Antibody Fv design against a bacterial ABM domain protein

A helix-borne tryptophan is the most distinctive residue of this site on a bacterial ABM domain-containing protein. The site also includes alanine-rich helical surface and strands carrying both polar and hydrophobic side chains. All structures and binding effects described here are computed, and none has been measured.

Target sequence: MAELNAHSDRMVFIVNCKVKDTESFKTWTKDRAAKYVYDLKETNSISYEWHISEDGTEATLIEAFVDSDSMMVRLANHGASPLAAEVHDHVEMTSVLVLGNAKQDAIEALSAWGATFHSHHAGYNREIVGPR

Starting Fv: VH: DVQLQESGPSLVKPSQTLSLTCSVTGDVNGLRVESWIRKFPGNRLEYMGYVNNAGRTYYNPSLKSRISITRDTSKNQYYLDLNSVTTEDTATYYCANLLRFYWGQGTLVTVSA VL: DIVLTQSPATLSVTPGNSVSLSCRASQSISLYLHWYQQKSHESPRLLIKYADSLESGIPSRFRGRGRGTRFRLSINSVETEDFGMYFCQQGFSVIPTFGGGTKLEIK

Backbone model:
Amino acid sequence: MAELNAHSDRMVFIVNCKVKDTESFKTWTKDRAAKYVYDLKETNSISYEWHISEDGTEATLIEAFVDSDSMMVRLANHGASPLAAEVHDHVEMTSVLVLGNAKQDAIEALSAWGATFHSHHAGYNREIVGPR
Amino acid sequence: DVQLQESGPSLVKPSQTLSLTCSVTGDVNGLRVESWIRKFPGNRLEYMGYVNNAGRTYYNPSLKSRISITRDTSKNQYYLDLNSVTTEDTATYYCANLLRFYWGQGTLVTVSA
Amino acid sequence: DIVLTQSPATLSVTPGNSVSLSCRASQSISLYLHWYQQKSHESPRLLIKYADSLESGIPSRFRGRGRGTRFRLSINSVETEDFGMYFCQQGFSVIPTFGGGTKLEIK
């Protein structure tokens, strides 16, 4: 059980986007992008989830990681992947938000991509484990 | 679309500070890594540095002691100050966003006695 | 810094012929290589992003390819409007860098 207001190394990476073509975006995210990332089996990447607006014109990618170093591994693997070019056929990023206690190397790298940073302050996180 | 426009003096004397403004108009809600790039005579391009939407800066180490990049979010402007210029700083200066691939028109600054 | 080496420095071509320009990176930059055209007294114009993605409004005679350290820009059947300078730029590292350029001129 996570304690209330415990120290957290968890990182969350949030990207808001404009969608260029709704139907190709839906197909690409479901059948290509999510599958590709899932198949990498990155053990310290907790989640990779695309969300889409009601009219299909905006999207949000949210990713969670066990720590700042794991987030950097995900970013390096993205840059090395075919998705680095493909994503720009489907979306234009409009904001990048990083939540958690990012290390300096992450701050430097992601600041060059226009990220804003909010450090962990308070709360708790109860991991979803399934029905009990 | 985004439009970038450089403004400032076209002539600066050696040892003075070169000061330029970049005005940003259009769809300003995208990623902001507001950069300065210069092109020397002979067509060599040099990345000078950036300021982002959180106010964080990065400067090319070759310029680090002389360069300052700042912004005014209420005016959608960002600024270049380059101190202690010499004739070797003569170049066309561009403001740009290299993540969104927007460039200003460029402004030639000559450093001459 | 990641050094980008463009070759040749100058390329003379008769309109209608095809050319290929080279950009080599001093270390792997994956697909984070962009190509620009710059004509006299103009700002750089993006042609190709992320190694092989053609920018909207750019003629299909332009084609980029490559990955890692070796990249090429091809122009099929050069037109008179294509003469000018061509630069590669890496967006892989915190500090972007540019190649020295290739001048495409009429033969």
């Amino acid at each position: 059980m996570a304690e209330l207001n415990a120290h957290s190394d968890r990182m969350v990476f949030i990207v808001n986007c404009k969608v260029k073509d709704t139907e190709s975006f839906k197909t690409w995210t479901k059948d290509r992008a999510a599958k590709y990332v899932y198949d990498l089996k990155e053990t310290n990447s907790i989640s990779y989830e695309w969300h889409i607006s009601e009219d299909g014109t905006e999207a949000t990618l949210i990713e969670a990681f066990v720590d700042s170093d794991s987030m950097m591994v995900r970013l390096a693997n993205h840059g090395a992947s075919p998705l680095a070019a493909e994503v720009h056929d489907h979306v234009e990023m409009t904001s990048v938000l990083v939540l958690g206690n990012a290390k300096q190397d992450a701050i430097e790298a992601l600041s060059a991509w226009g990220a804003t940073f909010h450090s962990h302050h308070a709360g708790y996180n109860r991991e979803i484990v399934g029905p009990r | 679309d985004v439009q970038l426009q450089e403004s400032g003096p076209s002539l600066v004397k050696p040892s003075q500070t070169l000061s330029l403004t970049c005005s940003v108009t259009g769809d300003v809600n995208g990623l902001r890594v507001e950069s300065w790039i210069r092109k020397f005579p002979g067509n060599r391009l040099e990345y000078m540095g950036y300021v982002n939407n959180a106010g964080r800066t990065y400067y090319n180490p070759s310029l680090k002691s002389r360069i300052s990049i700042t912004r005014d979010t209420s005016k959608n402007q960002y600024y270049l100050d380059l101190n202690s210029v010499t004739t070797e700083d003569t170049a066309t200066y561009y403001c740009a966003n290299l993540l969104r691939f927007y460039w200003g028109q460029g402004t030639l600054v000559t450093v001459s006695a | 810094d990641i050094v980008l080496t463009q070759s040749p420095a100058t390329l003379s071509v008769t309109p209608g012929n095809s050319v290929s320009l080279s950009c080599r990176a001093s270390q792997s930059i994956s697909l984070y290589l962009h190509w620009y055209q710059q004509k006299s007294h103009e700002s750089p114009r993006l042609l190709i992003k992320y190694a092989d993605s053609l920018e909207s409004g750019i003629p299909s005679r332009f084609r980029g390819r490559g990955r890692g350290t070796r990249f090429r820009l091809s122009i099929n059947s050069v037109e008179t409007e294509d003469f000018g300078m061509y630069f590669c730029q890496q967006g892989f590292s915190v500090i972007p860098t540019f190649g020295g350029g290739t001048k495409l001129e009429i033969k």

H: and L: mark heavy- and light-chain residues, numbered sequentially along each chain rather than by an antibody scheme; target residues have no prefix. Each round is built on and compared with the parent, the best design up to that point.

At the start, H:V33, H:L99 and L:Y32 gather around the tryptophan, W113. H:Y50 and H:N52 hydrogen-bond to the backbone of A112 and S111, while L:Y50 lies against A85 and hydrogen-bonds to H88. Salt bridges join H:D27 to K18 and H:R100 to E92.

Round 1. L:S30G comes out ahead in the prediction. The CDR-L1 serine donates or accepts a hydrogen bond at the G79 backbone, whereas glycine only grazes that residue. The lost bond cannot explain a gain, but glycine's small size and flexibility may let the loop settle more comfortably. The swap is kept.

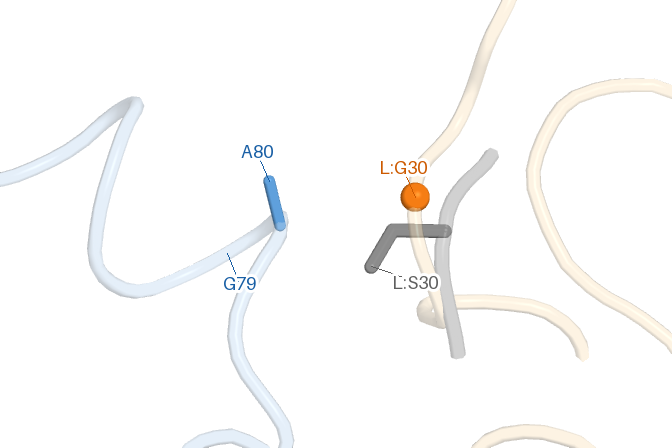
L:S30G beside G79 and A80, with the old side chain in gray, the new one in orange and target residues in blue. In every panel, a dashed line is a polar contact in that particular model; the text follows the consensus of the predictions, so the two can differ.

Round 2. H:V33Q + L:Y50L is expected to be a much weaker binder. In the parent, the CDR-H1 valine rests against W113, and the CDR-L2 tyrosine engages A85 and H88. The variant cannot be placed reliably, so its contacts are unknown. Putting a polar amide beside W113 or removing the tyrosine's ring and hydroxyl could each be costly. The parent stays.

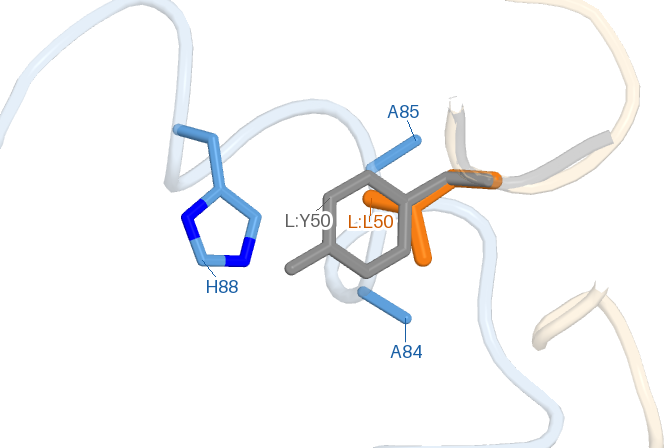
L:Y50L near A84, A85 and H88, with the variant laid onto the earlier design's pose.

Round 3. With H:N53Q + L:D52T, computed binding goes up. The longer glutamine in CDR-H2 just reaches G114, where asparagine has no consistent contact. L:52, in CDR-L2, loses a negative charge but has no stable target partner either way. These contacts say little about the cause, and both swaps carry forward.

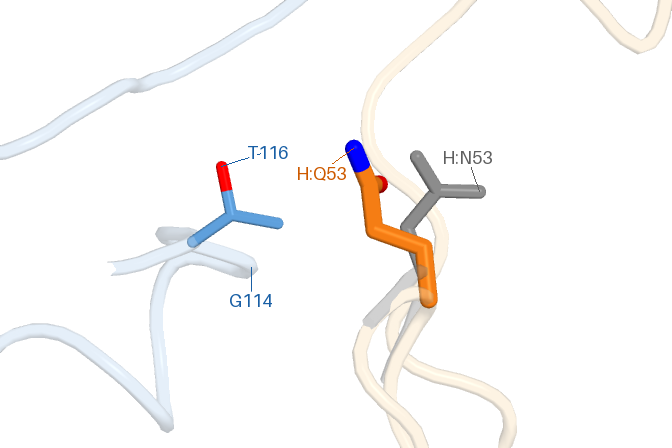
H:N53Q near G114 and T116.

Round 4. L:V94P leaves predicted binding about the same. Valine and proline, both compact and nonpolar, lean on E108 from CDR-L3, which may explain why they are interchangeable here. The parent keeps its valine.

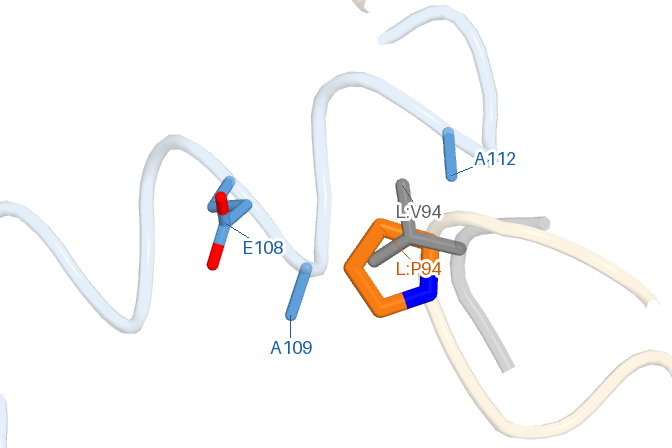
L:V94P beside E108, A109 and A112.

Round 5. H:R100M + L:Y50I comes out far behind in the prediction. Methionine in CDR-H3 still touches E92 but cannot form arginine's salt bridge. Isoleucine covers A84, A85 and H88 without tyrosine's hydrogen bond to the histidine. The H:D27–K18 bridge also goes, as does an unfavorable approach of L:K49 to K20. Nonpolar contact seems a poor substitute for the polar pairings, though the swaps cannot be judged separately. Neither is kept.

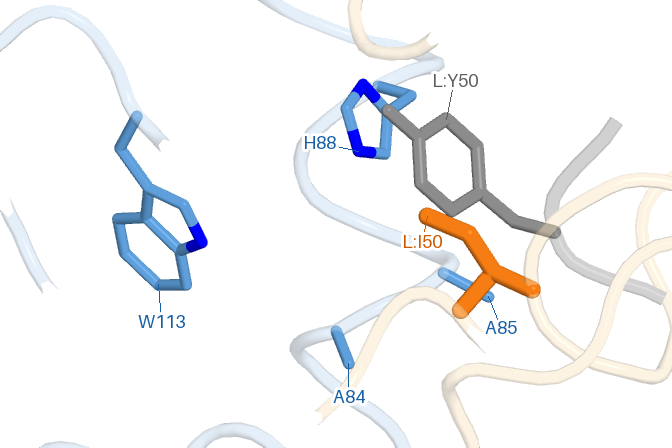
L:Y50I among A84, A85, H88 and W113.

Round 6. For L:L31N + L:V94F, predicted binding is much weaker. The parent's CDR-L1 leucine sits against P82 and its valine against E108, but the variant has no dependable placement. Asparagine may suit the nonpolar proline poorly, or phenylalanine may be too bulky beside E108. Both are dropped.

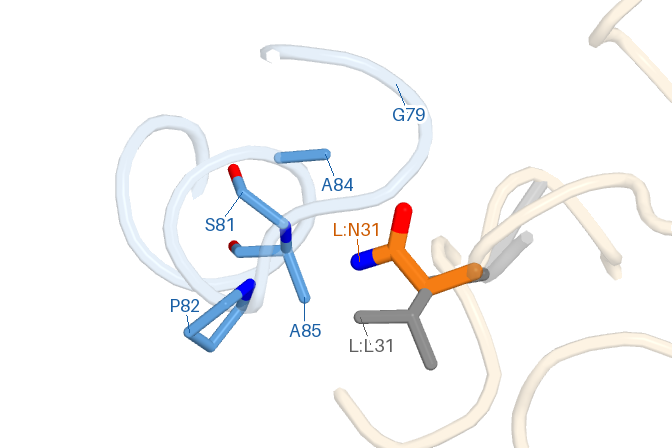
L:L31N with G79, S81, P82, A84 and A85.

Round 7. Computed binding goes down sharply with H:G30K + H:N52V. Glycine in CDR-H1 brushes M93 and T94, and lysine brushes only T94. Valine in CDR-H2 cannot reproduce asparagine's side-chain hydrogen bond to the S111 backbone. The H:Y50–A112 bond, the H:V33–W113 contact and the H:D27–K18 bridge also disappear. H:N29 gains a hold on M93 and T94, and H:L31 on G114, but these apparently do not offset the disruption around W113. The parent is unchanged.

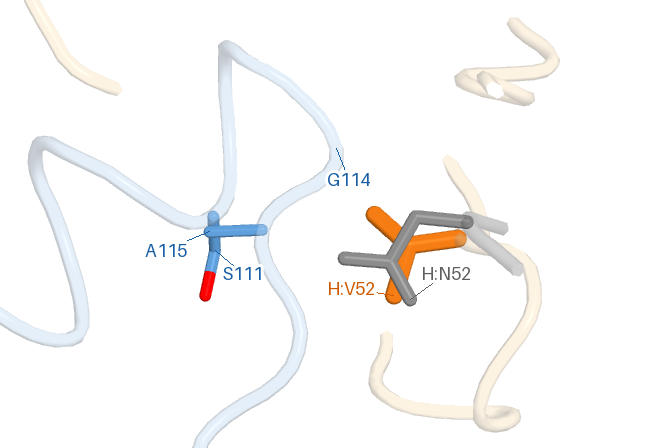
H:N52V near S111, G114 and A115.

Round 8. H:G30P + L:P96V is expected to be a stronger binder. Proline rests on T94, which glycine only skims. Next door, H:N29 now hydrogen-bonds to E92 and the M93 backbone and also touches T94. The H:D27–K18 bridge, the H:L31–S95 contact and the L:K49–K20 repulsion are gone. Proline may brace CDR-H1 against the strand, although an indirect effect of L:96, which has no steady contact from CDR-L3 before or after, remains possible. This becomes the parent.

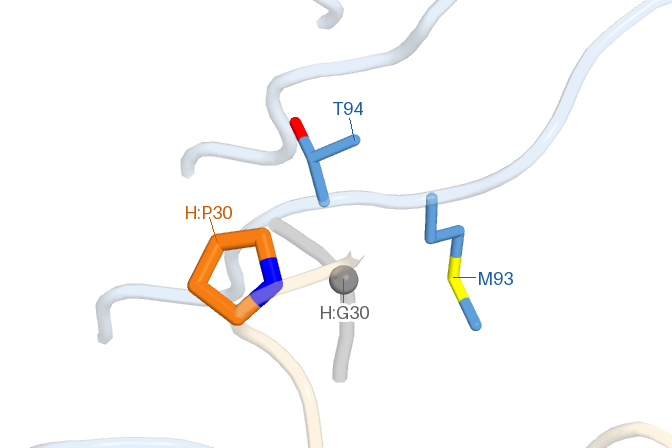
H:G30P beside M93 and T94.

Round 9. H:P30L + L:L31A falls far behind in the prediction. The new heavy-chain leucine meets K18 and E92 instead of T94, and H:N29 loses its hold on the strand, even as the H:D27–K18 bridge returns. The light-chain alanine keeps the main-chain hydrogen bond with G79 but no longer reaches P82 or A84. Either loss could matter, and the restored bridge does not rescue the design. Both swaps are discarded.

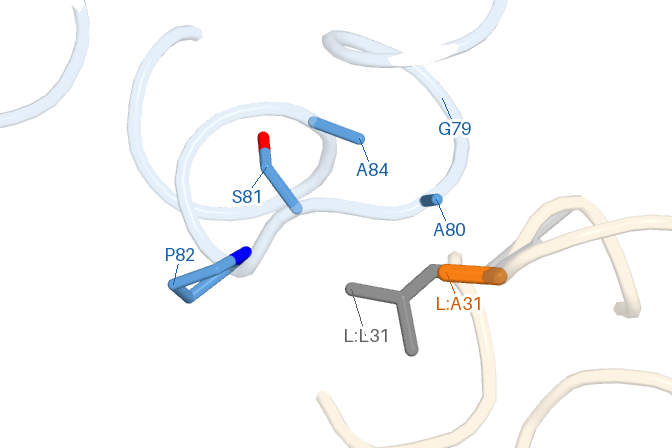
L:L31A alongside G79, A80, S81, P82 and A84.

Round 10. Predicted binding is weaker with H:L31F + L:Y32M. Phenylalanine in CDR-H1 adds S95 and W113 to leucine's contacts with M93, T94, V96 and G114, but H:P30 comes away from T94. Methionine in CDR-L1 keeps tyrosine's contact with G79 and loses W113. The larger heavy-chain ring may displace its own loop, though methionine could also contribute. The parent stands.

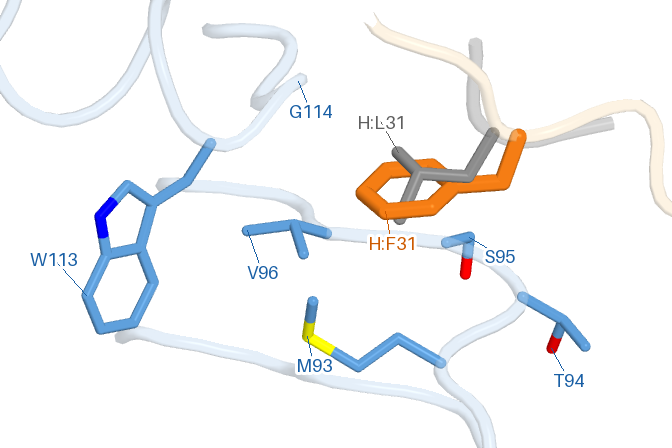
H:L31F among M93, T94, S95, V96, W113 and G114.

Round 11. H:Q53N + L:Y32E comes out about level in the prediction. In this parent, glutamine touches G114 and hydrogen-bonds to its backbone, and asparagine does the same. Glutamate retains G79 but gives up W113, while H:L31, H:N52 and L:L31 pick up contacts with S95, G114 and A80, respectively. Either amide appears adequate at H:53. Neither swap is adopted.

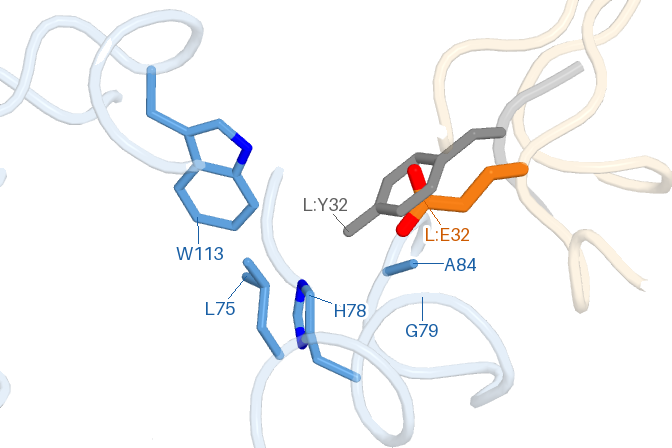
L:Y32E near L75, H78, G79, A84 and W113.

Round 12. With L:Y32Q alone, computed binding is essentially unchanged. Glutamine trades the W113 contact for a hydrogen bond to the G79 backbone, and L:L31 gains A80 and S81. The aromatic ring thus looks replaceable, perhaps because these contacts compensate. It also makes H:L31F the likelier suspect in round 10, though methionine is never tested alone. Tyrosine stays.

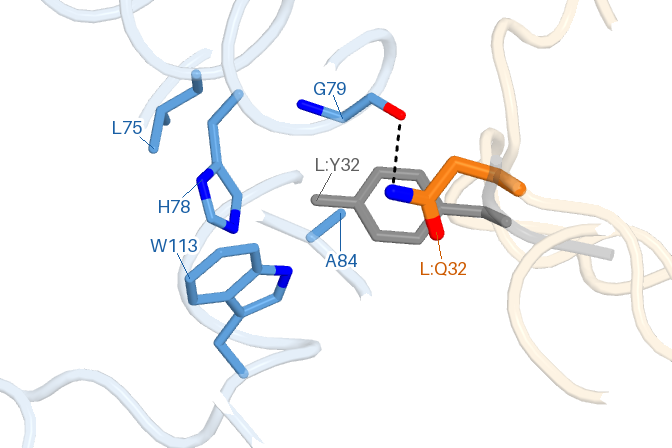
L:Y32Q near L75, H78, G79, A84 and W113.

Round 13. H:V33I + L:G30H is expected to be a weaker binder. Isoleucine keeps valine's contact with A112 but loses W113, despite being larger. Histidine presses on G79 and A80, which glycine scarcely reaches. Meanwhile H:L31 loses V96 and L:Y50 loses A84. Added bulk at either position may nudge the Fv out of place, and both swaps are dropped.

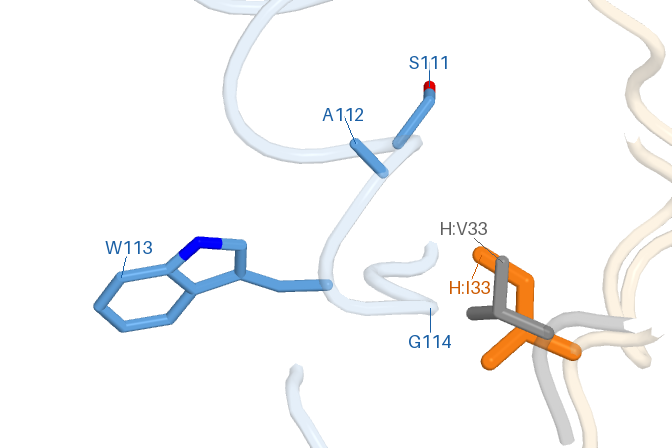
H:V33I beside S111, A112, W113 and G114.

Round 14. H:V28E makes no appreciable difference to predicted binding. The CDR-H1 valine has only a glancing contact with K18, and glutamate forms no lasting one. A nearby opposite charge does not guarantee a salt bridge. The parent is retained.

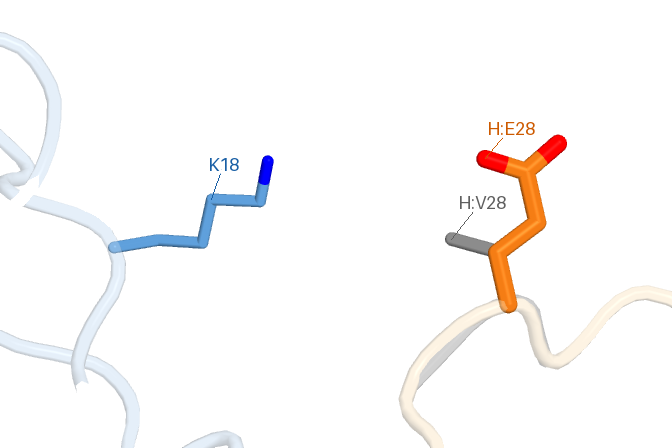
H:V28E near K18.

Round 15. Computed binding goes up with L:L31Y + L:V94P. Tyrosine keeps the main-chain bond with G79 and spreads over A80, S81 and P82, where leucine touches P82 and A84. Proline meets E108 as valine does. H:R56 gains F117, while L:Y50 loses A84 and L:R67 loses its bond to the A80 backbone. Because L:V94P alone is neutral in round 4, the tyrosine's broad ring is the likelier source of the gain, although that test uses an earlier parent. Both swaps are kept.

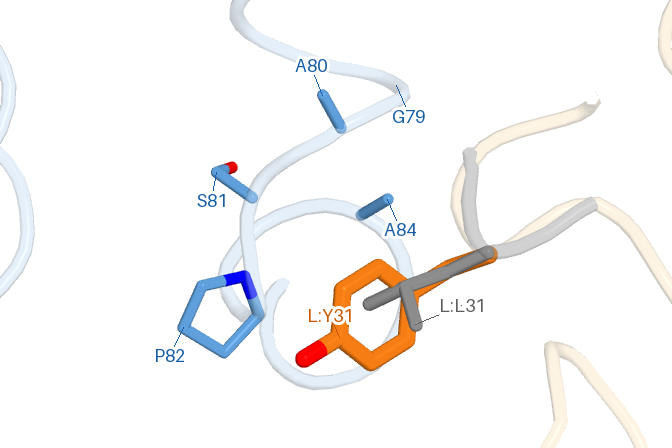
L:L31Y alongside G79, A80, S81, P82 and A84.

The round 15 design is the best overall, with a confidently modelled interface and much stronger predicted binding than the start. It carries H:G30P + H:N53Q + L:S30G + L:L31Y + L:D52T + L:V94P + L:P96V.

Final Fv: VH: DVQLQESGPSLVKPSQTLSLTCSVTGDVNPLRVESWIRKFPGNRLEYMGYVNQAGRTYYNPSLKSRISITRDTSKNQYYLDLNSVTTEDTATYYCANLLRFYWGQGTLVTVSA VL: DIVLTQSPATLSVTPGNSVSLSCRASQSIGYYLHWYQQKSHESPRLLIKYATSLESGIPSRFRGRGRGTRFRLSINSVETEDFGMYFCQQGFSPIVTFGGGTKLEIK

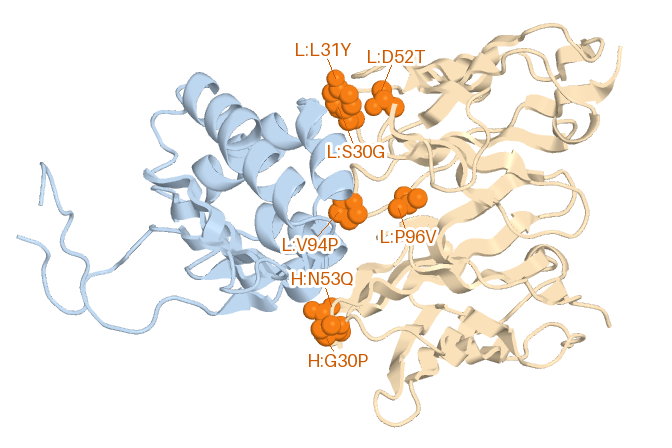
The final complex, with the target in pale blue, the binder in pale orange and side chains that differ from the start as orange spheres.

The predictions favor aliphatic side chains around W113 and the neighboring strand, supplied by H:V33, H:L99 and H:L31. They favor polar groups that meet the target's backbone: H:Y50 at A112, H:N52 at S111, an amide at H:53 for G114, and H:N29 at M93, with H:P30 beside it on T94. H:R100 remains against E92, though without a clear salt bridge in the final model. On the light chain, the preferred arrangement has glycine at L:30, tyrosine at L:31 covering A80 through P82, and L:Y50 bonded to H88. L:32 tolerates glutamine, L:94 accepts valine or proline, and the salt bridge to K18 appears dispensable.

The predictions disfavor designs that enlarge H:31, H:33 or L:30, put a long side chain at H:30 or a bulky one at L:94, shrink L:31, or make H:52, H:100 or L:50 aliphatic. Each of these warnings comes from paired swaps, so none is established for a single position.